Interviewer: What surface of the target does the binder cover?

Designer: The target is a DUF4332 domain-containing protein from Geminicoccaceae. The binder, a 66-residue miniprotein, covers a loop and the following helix, where lysines and arginines surround small nonpolar patches. Every structure and binding outcome here is computed by a prediction model, not measured.

Interviewer: The target's sequence is MAQDPSRSDWPAWSLPISKLRGVPQTARVRLKSRRITNCGQLLAAAAVAERRQSLARATGIDPLVLEAVVRRADMSRVNGIGAVFGMMLEELDILDVGALARQDPARLHGSLRDYNRQERIARRSPTPEEVEDWVRQARALPQVVTCPEEEPSS

The starting binder is PTEREIYLANKAMELHKLRKEFIEEEGTYSFDEFIDAVEDKFTLDELVAFAALMEALYGPNEDFDQ

Predicted complex (target, then binder):
Amino acid sequence: MAQDPSRSDWPAWSLPISKLRGVPQTARVRLKSRRITNCGQLLAAAAVAERRQSLARATGIDPLVLEAVVRRADMSRVNGIGAVFGMMLEELDILDVGALARQDPARLHGSLRDYNRQERIARRSPTPEEVEDWVRQARALPQVVTCPEEEPSS
Amino acid sequence: PTEREIYLANKAMELHKLRKEFIEEEGTYSFDEFIDAVEDKFTLDELVAFAALMEALYGPNEDFDQ
Repeated sequence: MAQDPSRSDWPAWSLPISKLRGVPQTARVRLKSRRITNCGQLLAAAAVAERRQSLARATGIDPLVLEAVVRRADMSRVNGIGAVFGMMLEELDILDVGALARQDPARLHGSLRDYNRQERIARRSPTPEEVEDWVRQARALPQVVTCPEEEPSS
Repeated sequence: PTEREIYLANKAMELHKLRKEFIEEEGTYSFDEFIDAVEDKFTLDELVAFAALMEALYGPNEDFDQ
């Protein structure tokens, strides 16, 4: 199946924000008031850290919440990652396309398999071929999400 | 609580009642569809207060539209 070119032309990525896991309803209402209802609109407005900070101030959305939603919107550009496997990736601190692109596929597969054996979240672990495909897609996608500066939290 | 807080709580409860009616009439529920249906009748602050009530009652994943 041919990939949707809007995954690479990310301002055109029209996946609704409502399809993203765990987005607070208060954040959805605040984003909707600014006519931000799909992932392309969200990435255009908030993928760059300085723009994200401005949007958080303008909307009143908690900056950490907005960052999480933006990272999920970014990751949604990778085809074939379901909700459960996406949650497993997040538990392994693989939060966006850039992080996924840096993974070694064989090592990531092992980590996901081991995580699922411990936590028993998914009915099956992802196959090596699925993980290789996710990483290959991520490596072919433009990296658009930026991080401002990192402060250790207490 | 302040008069503003009481006002917003009352509006959130009004929207909660409208949500129950929406579900009964439509047979299904989507948060975005409900907001679309009522957004011209309420302010942003009122809609946010409603959304906060929904998060408190059901968590952030209520009506995950997939």

Each round changes the reference, the best binder so far, initially this one. We begin with A51L+E55K, in the binder's third helix. A51 lies against target Q25, T26 and V29, while E55 touches P24 and Q25 and hydrogen-bonds to the Q25 backbone. Is predicted binding stronger or weaker?

Designer: Much weaker, and the model cannot place the binder reliably. Leucine may crowd a tight spot, and lysine cannot accept hydrogen bonds as glutamate does, but the pair doesn't separate these effects. We keep the starting design.

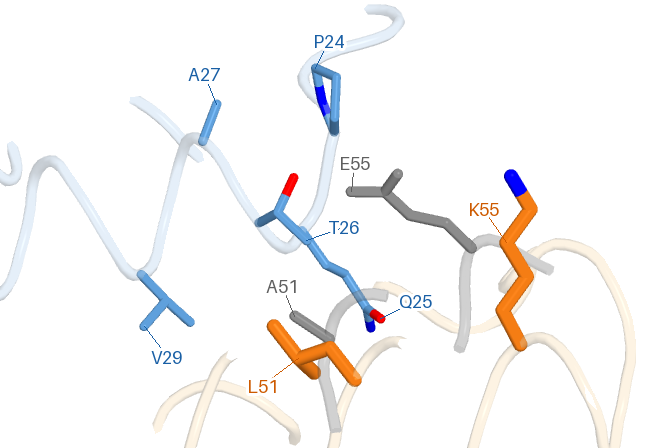
A51L+E55K near target P24, Q25, T26 and V29, with old side chains gray, new ones orange and target residues blue. These views use one predicted model apiece and draw its polar contacts as dashes; the text counts only contacts that most of the models share.

Interviewer: P60V changes a binder loop proline that rests on target G22. Is this version a better binder than the reference?

Designer: Yes, it's predicted to be better, and it becomes the reference. Valine keeps G22 and also reaches target P24, while binder L44 picks up target V29. The branched side chain probably covers more of the target's loop.

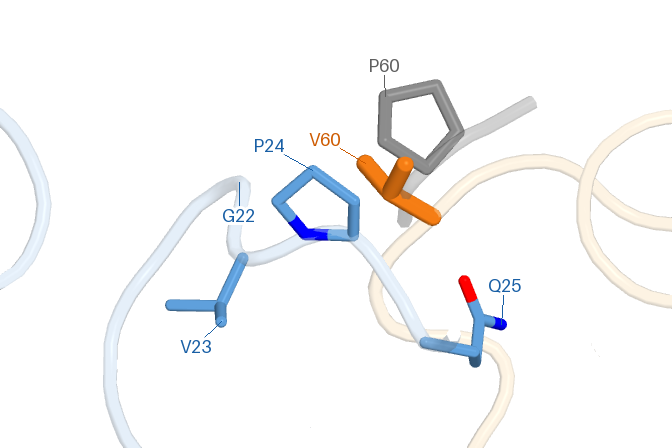
P60V beside target G22, V23, P24 and Q25.

Interviewer: Binder V48, in the third helix, sits against target T26 and R30. What does V48A do to affinity?

Designer: It lowers predicted affinity sharply, so valine stays. Alanine only grazes target T26, V29 and R30. Binder L44 now meets R30, but that apparently cannot replace the lost nonpolar bulk.

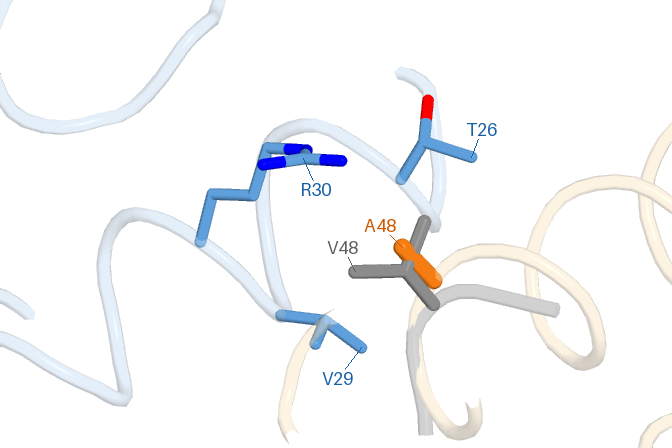
V48A with target T26, V29 and R30.

Interviewer: In the binder's loop, N61 hydrogen-bonds to the backbone of target G22. Is N61D a weaker or stronger partner?

Designer: Stronger, the model suggests, and it joins P60V in the reference. Yet the aspartate makes no lasting contact here, so contacts don't explain the gain. A negative charge may suit the positive surface nearby, including target R21.

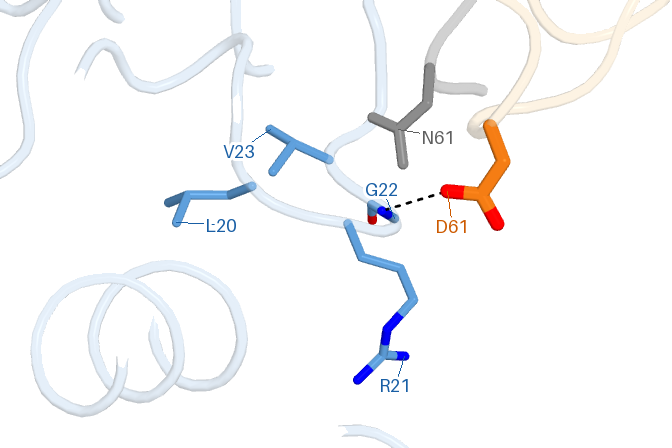
N61D near target L20, R21, G22 and V23.

Interviewer: Binder M54, in the third helix, brushes target Q25, and loop residue G59 hydrogen-bonds to it through its backbone. Does M54D+G59Q strengthen the hold?

Designer: No, predicted binding gets far weaker, and both are dropped. D54 bonds to Q25, but Q59 loses contact and the binder shifts. Binder E55 gives up the packing and hydrogen bonds it has with target T26 in the reference, while binder E39 gains a salt bridge to target R35. Either change could be unseating the binder.

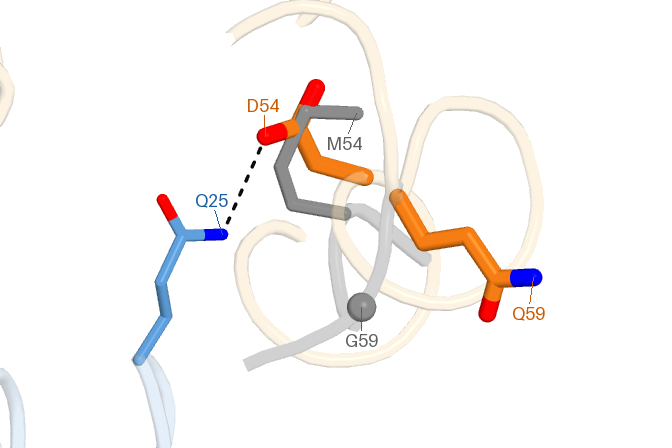
M54D+G59Q around target Q25.

Interviewer: F31, in the binder's second helix, lies across target Q25, R28 and V29. With F31W, is binding stronger or weaker?

Designer: Weaker, by prediction, so phenylalanine stays. Tryptophan keeps those partners, adds target K32 and hydrogen-bonds to Q25, and binder M54 closes on Q25. However, binder D32 loses its salt bridge to R28, and binder I35 and E55 lose packing against V29 and Q25 respectively. The new ring seems to gain contacts at its neighbors' expense.

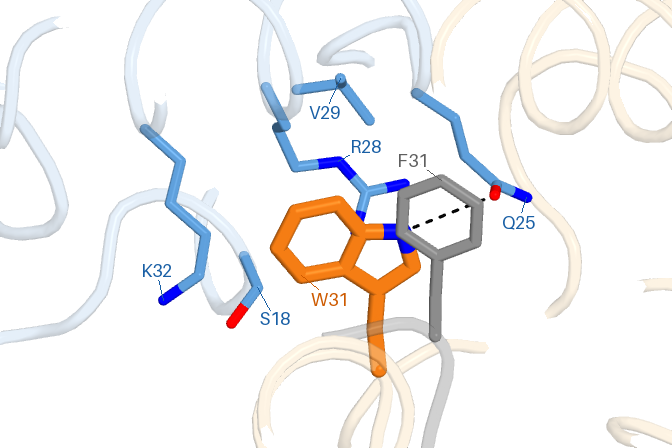
F31W among target Q25, R28, V29 and K32.

Interviewer: Binder V60 covers target G22 and P24, and D61 has no regular partner. Is the V60N+D61Q version better than the reference?

Designer: No, it's a poorer binder in the model, and we discard it. N60 merely skims the target from G22 to Q25. The backbone of Q61 bonds to Q25, while binder G59 loses its own bond there. Losing nonpolar cover, negative charge or both could be responsible.

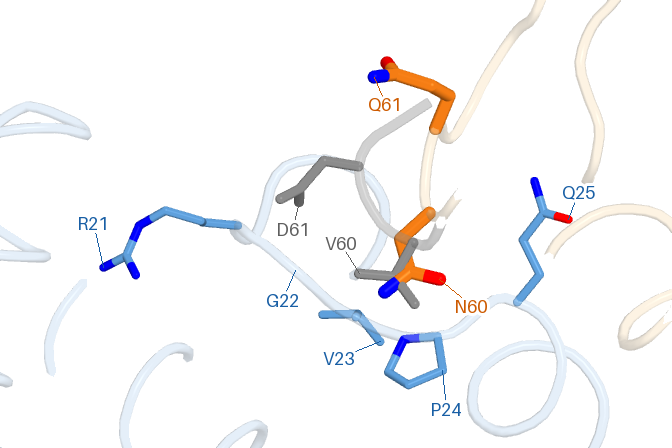
V60N+D61Q along target R21 through Q25.

Interviewer: F31Y adds a hydroxyl to the binder ring that touches target Q25, R28 and V29. What does that do to affinity?

Designer: Predicted affinity falls a long way, and the reference stands. Tyrosine keeps R28 and V29 and bonds to the Q25 backbone. Binder I35 loses V29, and binder E55 loses its Q25 packing and its bond to the target's T26 backbone. The larger tryptophan costs less, so size alone isn't the explanation. Both rings carry a polar group, which this spot may accommodate poorly.

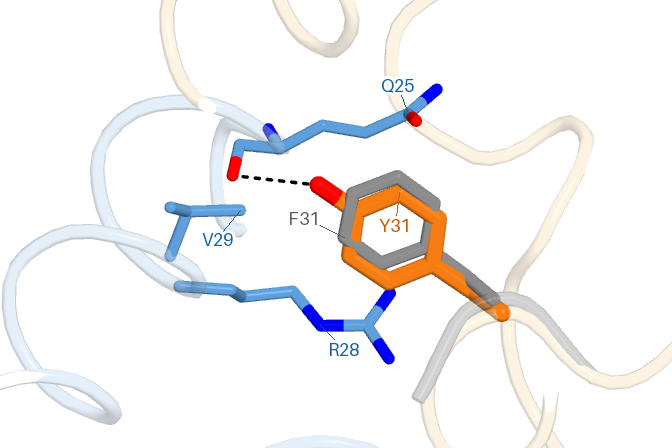
F31Y with target Q25, R28 and V29.

Interviewer: Binder E55 nestles against target P24, Q25 and T26, hydrogen-bonding to the Q25 and T26 backbone and the T26 side chain. Is E55A a weaker or stronger partner?

Designer: Far weaker, it appears from the prediction, so glutamate stays. Alanine only brushes Q25, and binder E62 replaces G59 in bonding to that residue. A helix's first turn has unpaired backbone NH groups, and the glutamate probably caps those of the target helix, which alanine cannot do.

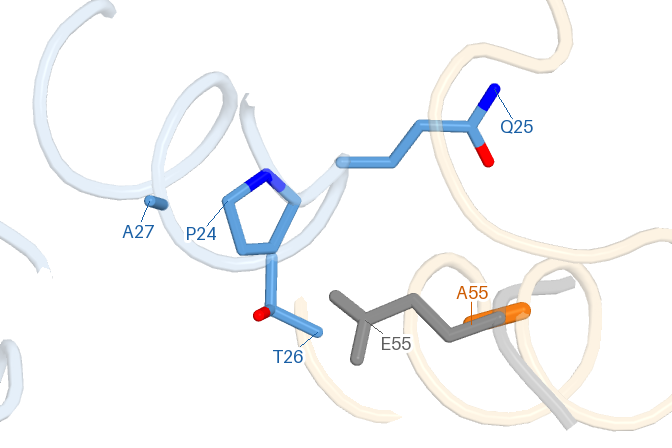
E55A facing target P24, Q25, T26 and A27.

Interviewer: V60A trims the binder valine lying over target G22 and P24. Does it strengthen the hold?

Designer: No, modelled binding gets weaker, and we keep valine. Alanine manages just a faint touch on target V23, and binder F31 slips off target R28. A methyl group is presumably too short to cover this loop.

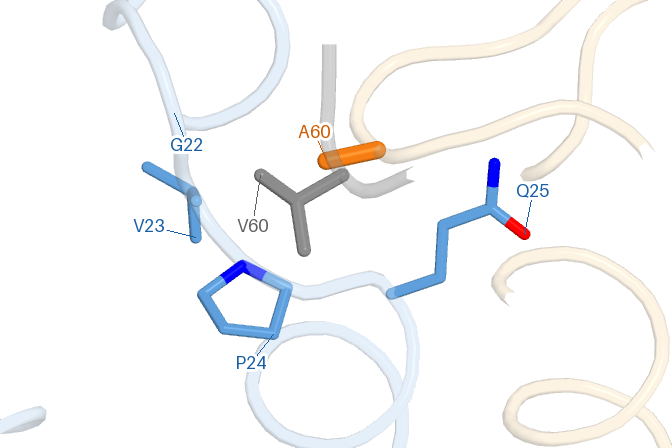
V60A beside target G22, V23, P24 and Q25.

Interviewer: E55I puts a nonpolar residue where the binder's glutamate touches target P24 and bonds to Q25 and T26. Stronger or weaker?

Designer: Predicted binding is much weaker, with no dependable placement of the binder, so it is dropped. Isoleucine offers bulk, but its side chain cannot accept hydrogen bonds. Together with alanine, it suggests that the carboxylate is what matters.

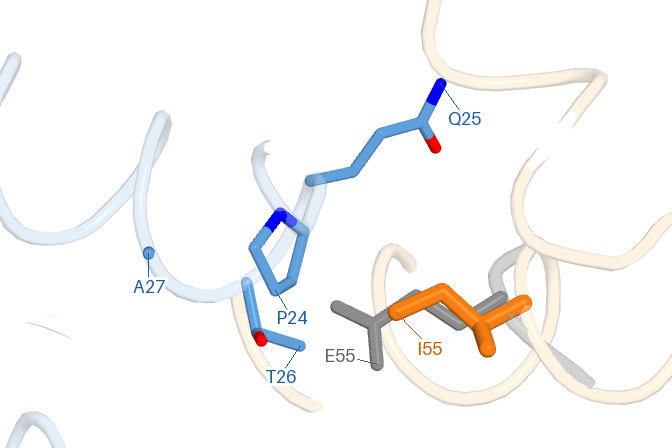
E55I near target P24, Q25, T26 and A27.

Interviewer: Binder V48 contacts target T26 and R30, and V60 contacts G22 and P24. Is V48L+V60P a better binder than the reference?

Designer: Yes, it's expected to bind better, and both changes carry forward. Leucine adds target V29, while the restored proline touches only G22. Binder M54 settles against target Q25, and binder E62 hydrogen-bonds to it. Since valine beat proline earlier, leucine's reach is the likelier cause, though this round doesn't isolate it.

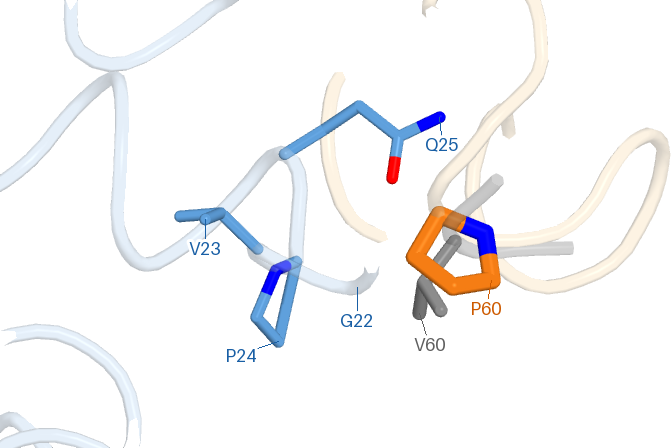
V60P, one change of the pair, beside target G22 through Q25.

Interviewer: Binder F31 meets target Q25, R28 and V29, and L48 meets T26, V29 and R30. What does F31Y+L48V do to affinity?

Designer: It greatly lowers predicted affinity, and neither is kept. Y31 loses Q25 and V48 loses V29. Binder M54 leaves Q25 and E55 loses its bonds to T26, although binder E39 pairs with target R35. The disturbance at E55 echoes tyrosine alone, but both changes may contribute.

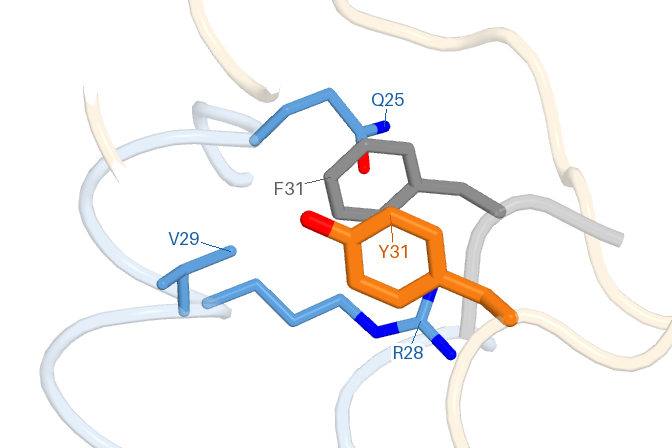
F31Y, one change of the pair, with target Q25, R28 and V29.

Interviewer: A37, in the binder's second helix, has no regular target contact, while loop residue E62 hydrogen-bonds to target Q25. Is A37S+E62G a weaker or stronger partner?

Designer: Weaker, the model indicates, so the reference holds. Neither new residue engages the target. The Q25 bond is gone, and serine generally supports a helix less well than alanine, but this pair cannot tell us whether either effect is the cause.

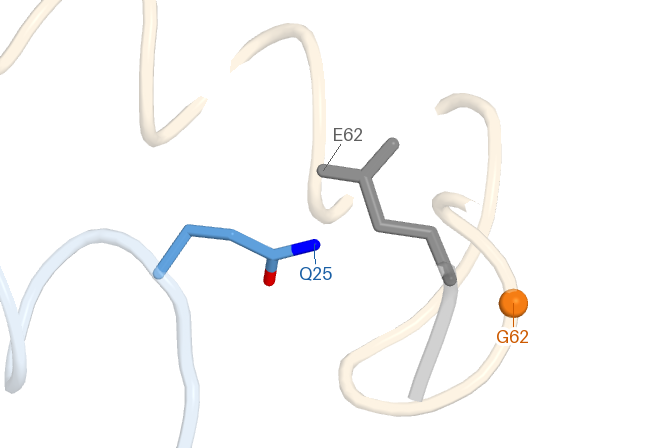
E62G, one change of the pair, near target Q25.

Interviewer: Binder E3 is in the first helix and S30 in a loop, neither in steady reach of the target. Does E3A+S30F strengthen the hold?

Designer: No, predicted binding stays roughly where it is, and we keep the reference. Both new residues remain out of contact, so the added nonpolar surface presumably has nothing to cover.

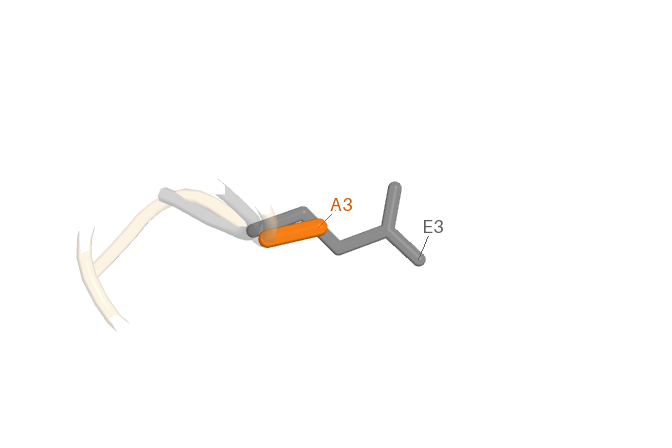
E3A, with no target residue close enough to be drawn.

Interviewer: Take L48V alone, shortening the binder leucine that spans target T26, V29 and R30. Stronger or weaker?

Designer: Weaker in the prediction, so leucine stays. Valine loses V29, which binder L44 picks up, and binder F31, M54 and P60 lose target R28, Q25 and G22 respectively. This isolates leucine's benefit. Alanine, valine and leucine seem to fill this patch progressively better.

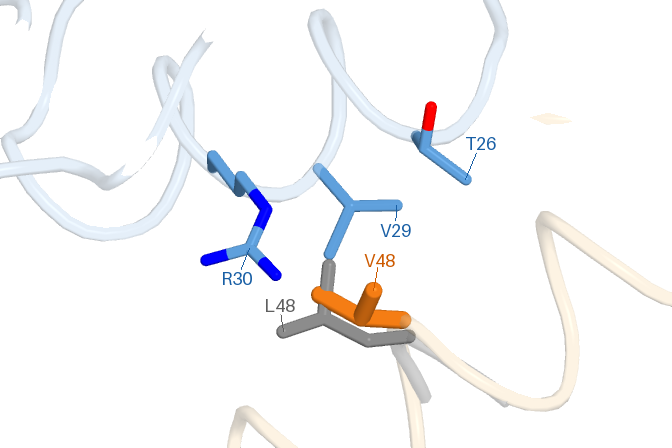
L48V with target T26, V29 and R30.

Interviewer: D32, in the binder's second helix, forms a salt bridge with target R28. In the current reference, binder D61 bonds to the target's G22 backbone. Is D32N+D61E the better binder?

Designer: No, it's predicted to be far poorer, and both aspartates stay. N32 keeps only a hydrogen bond to R28, E61 hardly reaches G22, and binder D63 loses its own salt bridge to R28. Weaker charge pairing and a poorer loop fit are both plausible, and can't be separated.

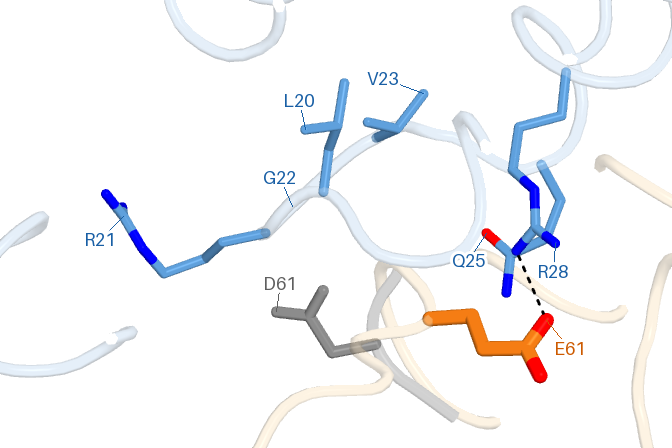
D61E, one change of the pair, near target R21, G22, Q25 and R28.

Interviewer: E62G alone removes the binder side chain that bonds to target Q25. What does it do to affinity?

Designer: Nothing meaningful. Predicted affinity holds steady, and the reference is unchanged. Glycine makes no contact, and binder F31 and D63 lose target R28, while binder D61 gains target R21. The Q25 bond looks dispensable, so the earlier loss with A37S+E62G probably comes from serine or the combination.

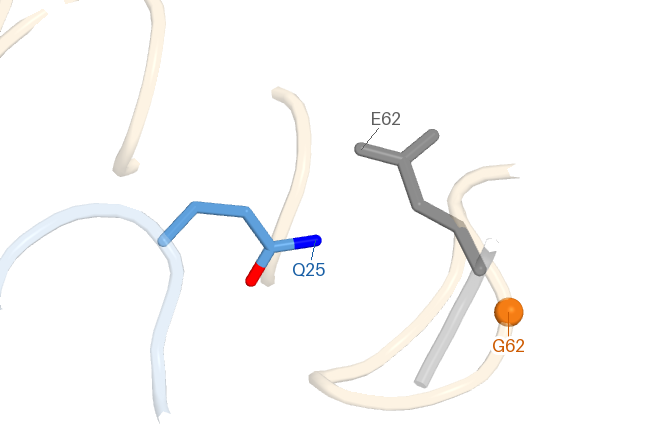
E62G near target Q25.

Interviewer: H16, in the binder's first helix, doesn't engage the target. Is H16R a weaker or stronger partner?

Designer: Apparently neither, in the model, so histidine stays. Arginine finds no partner either, probably being too far from the interface. Binder F31 loses target R28, evidently at little cost.

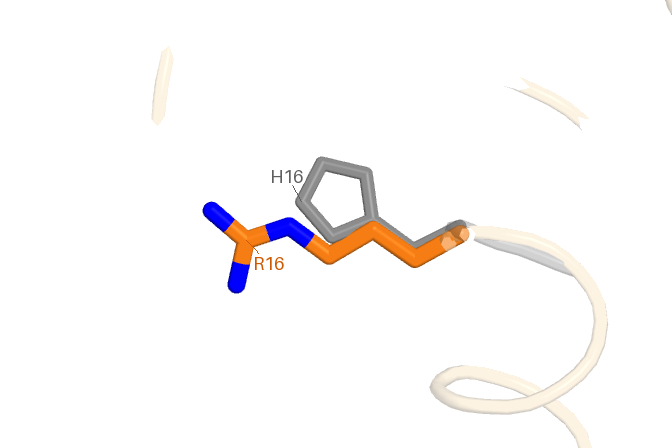
H16R, with no target residue near enough to be shown.

Interviewer: Which design is best overall?

Designer: The one from round 12, which differs from the start by V48L+N61D, since position 60 returns to proline. It is predicted to bind far better than the start, with a confidently modelled interface.

Its sequence is PTEREIYLANKAMELHKLRKEFIEEEGTYSFDEFIDAVEDKFTLDELLAFAALMEALYGPDEDFDQ

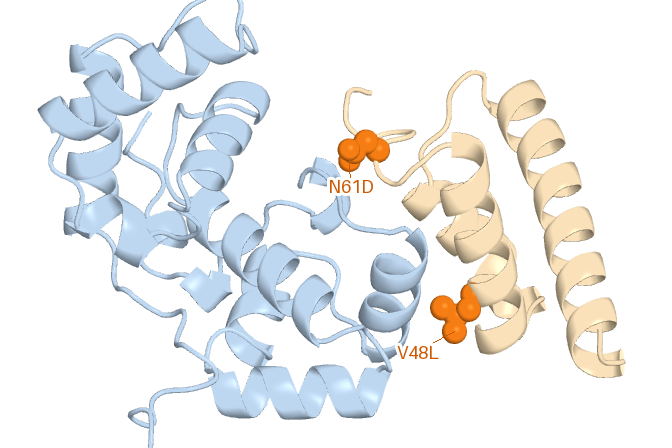
The final complex, with the target pale blue, the binder pale orange and the side chains that differ from the start as orange spheres.

Interviewer: So what does this target want from a binder?

Designer: The predictions favor glutamate at binder position 55, capping the target helix at Q25 and T26. They favor phenylalanine at 31 and leucine at 48, sharing target V29. At 60, valine does better than proline or alanine, though it is untested alongside L48. Aspartate is preferred to asparagine at 61.

Around that core, binder D32 and D63 pair with target R28, D36 pairs with target K32, and F64 lies against target K19, L20, R21 and A83, though none of these is tested alone. Binder positions 3, 16, 30 and 62 tolerate the changes tried.

The predictions argue against replacing the carboxylate at 55, shrinking 48, or putting tyrosine or tryptophan at 31. An extra hydrogen bond is a poor bargain when it disturbs the neighbors, especially E55.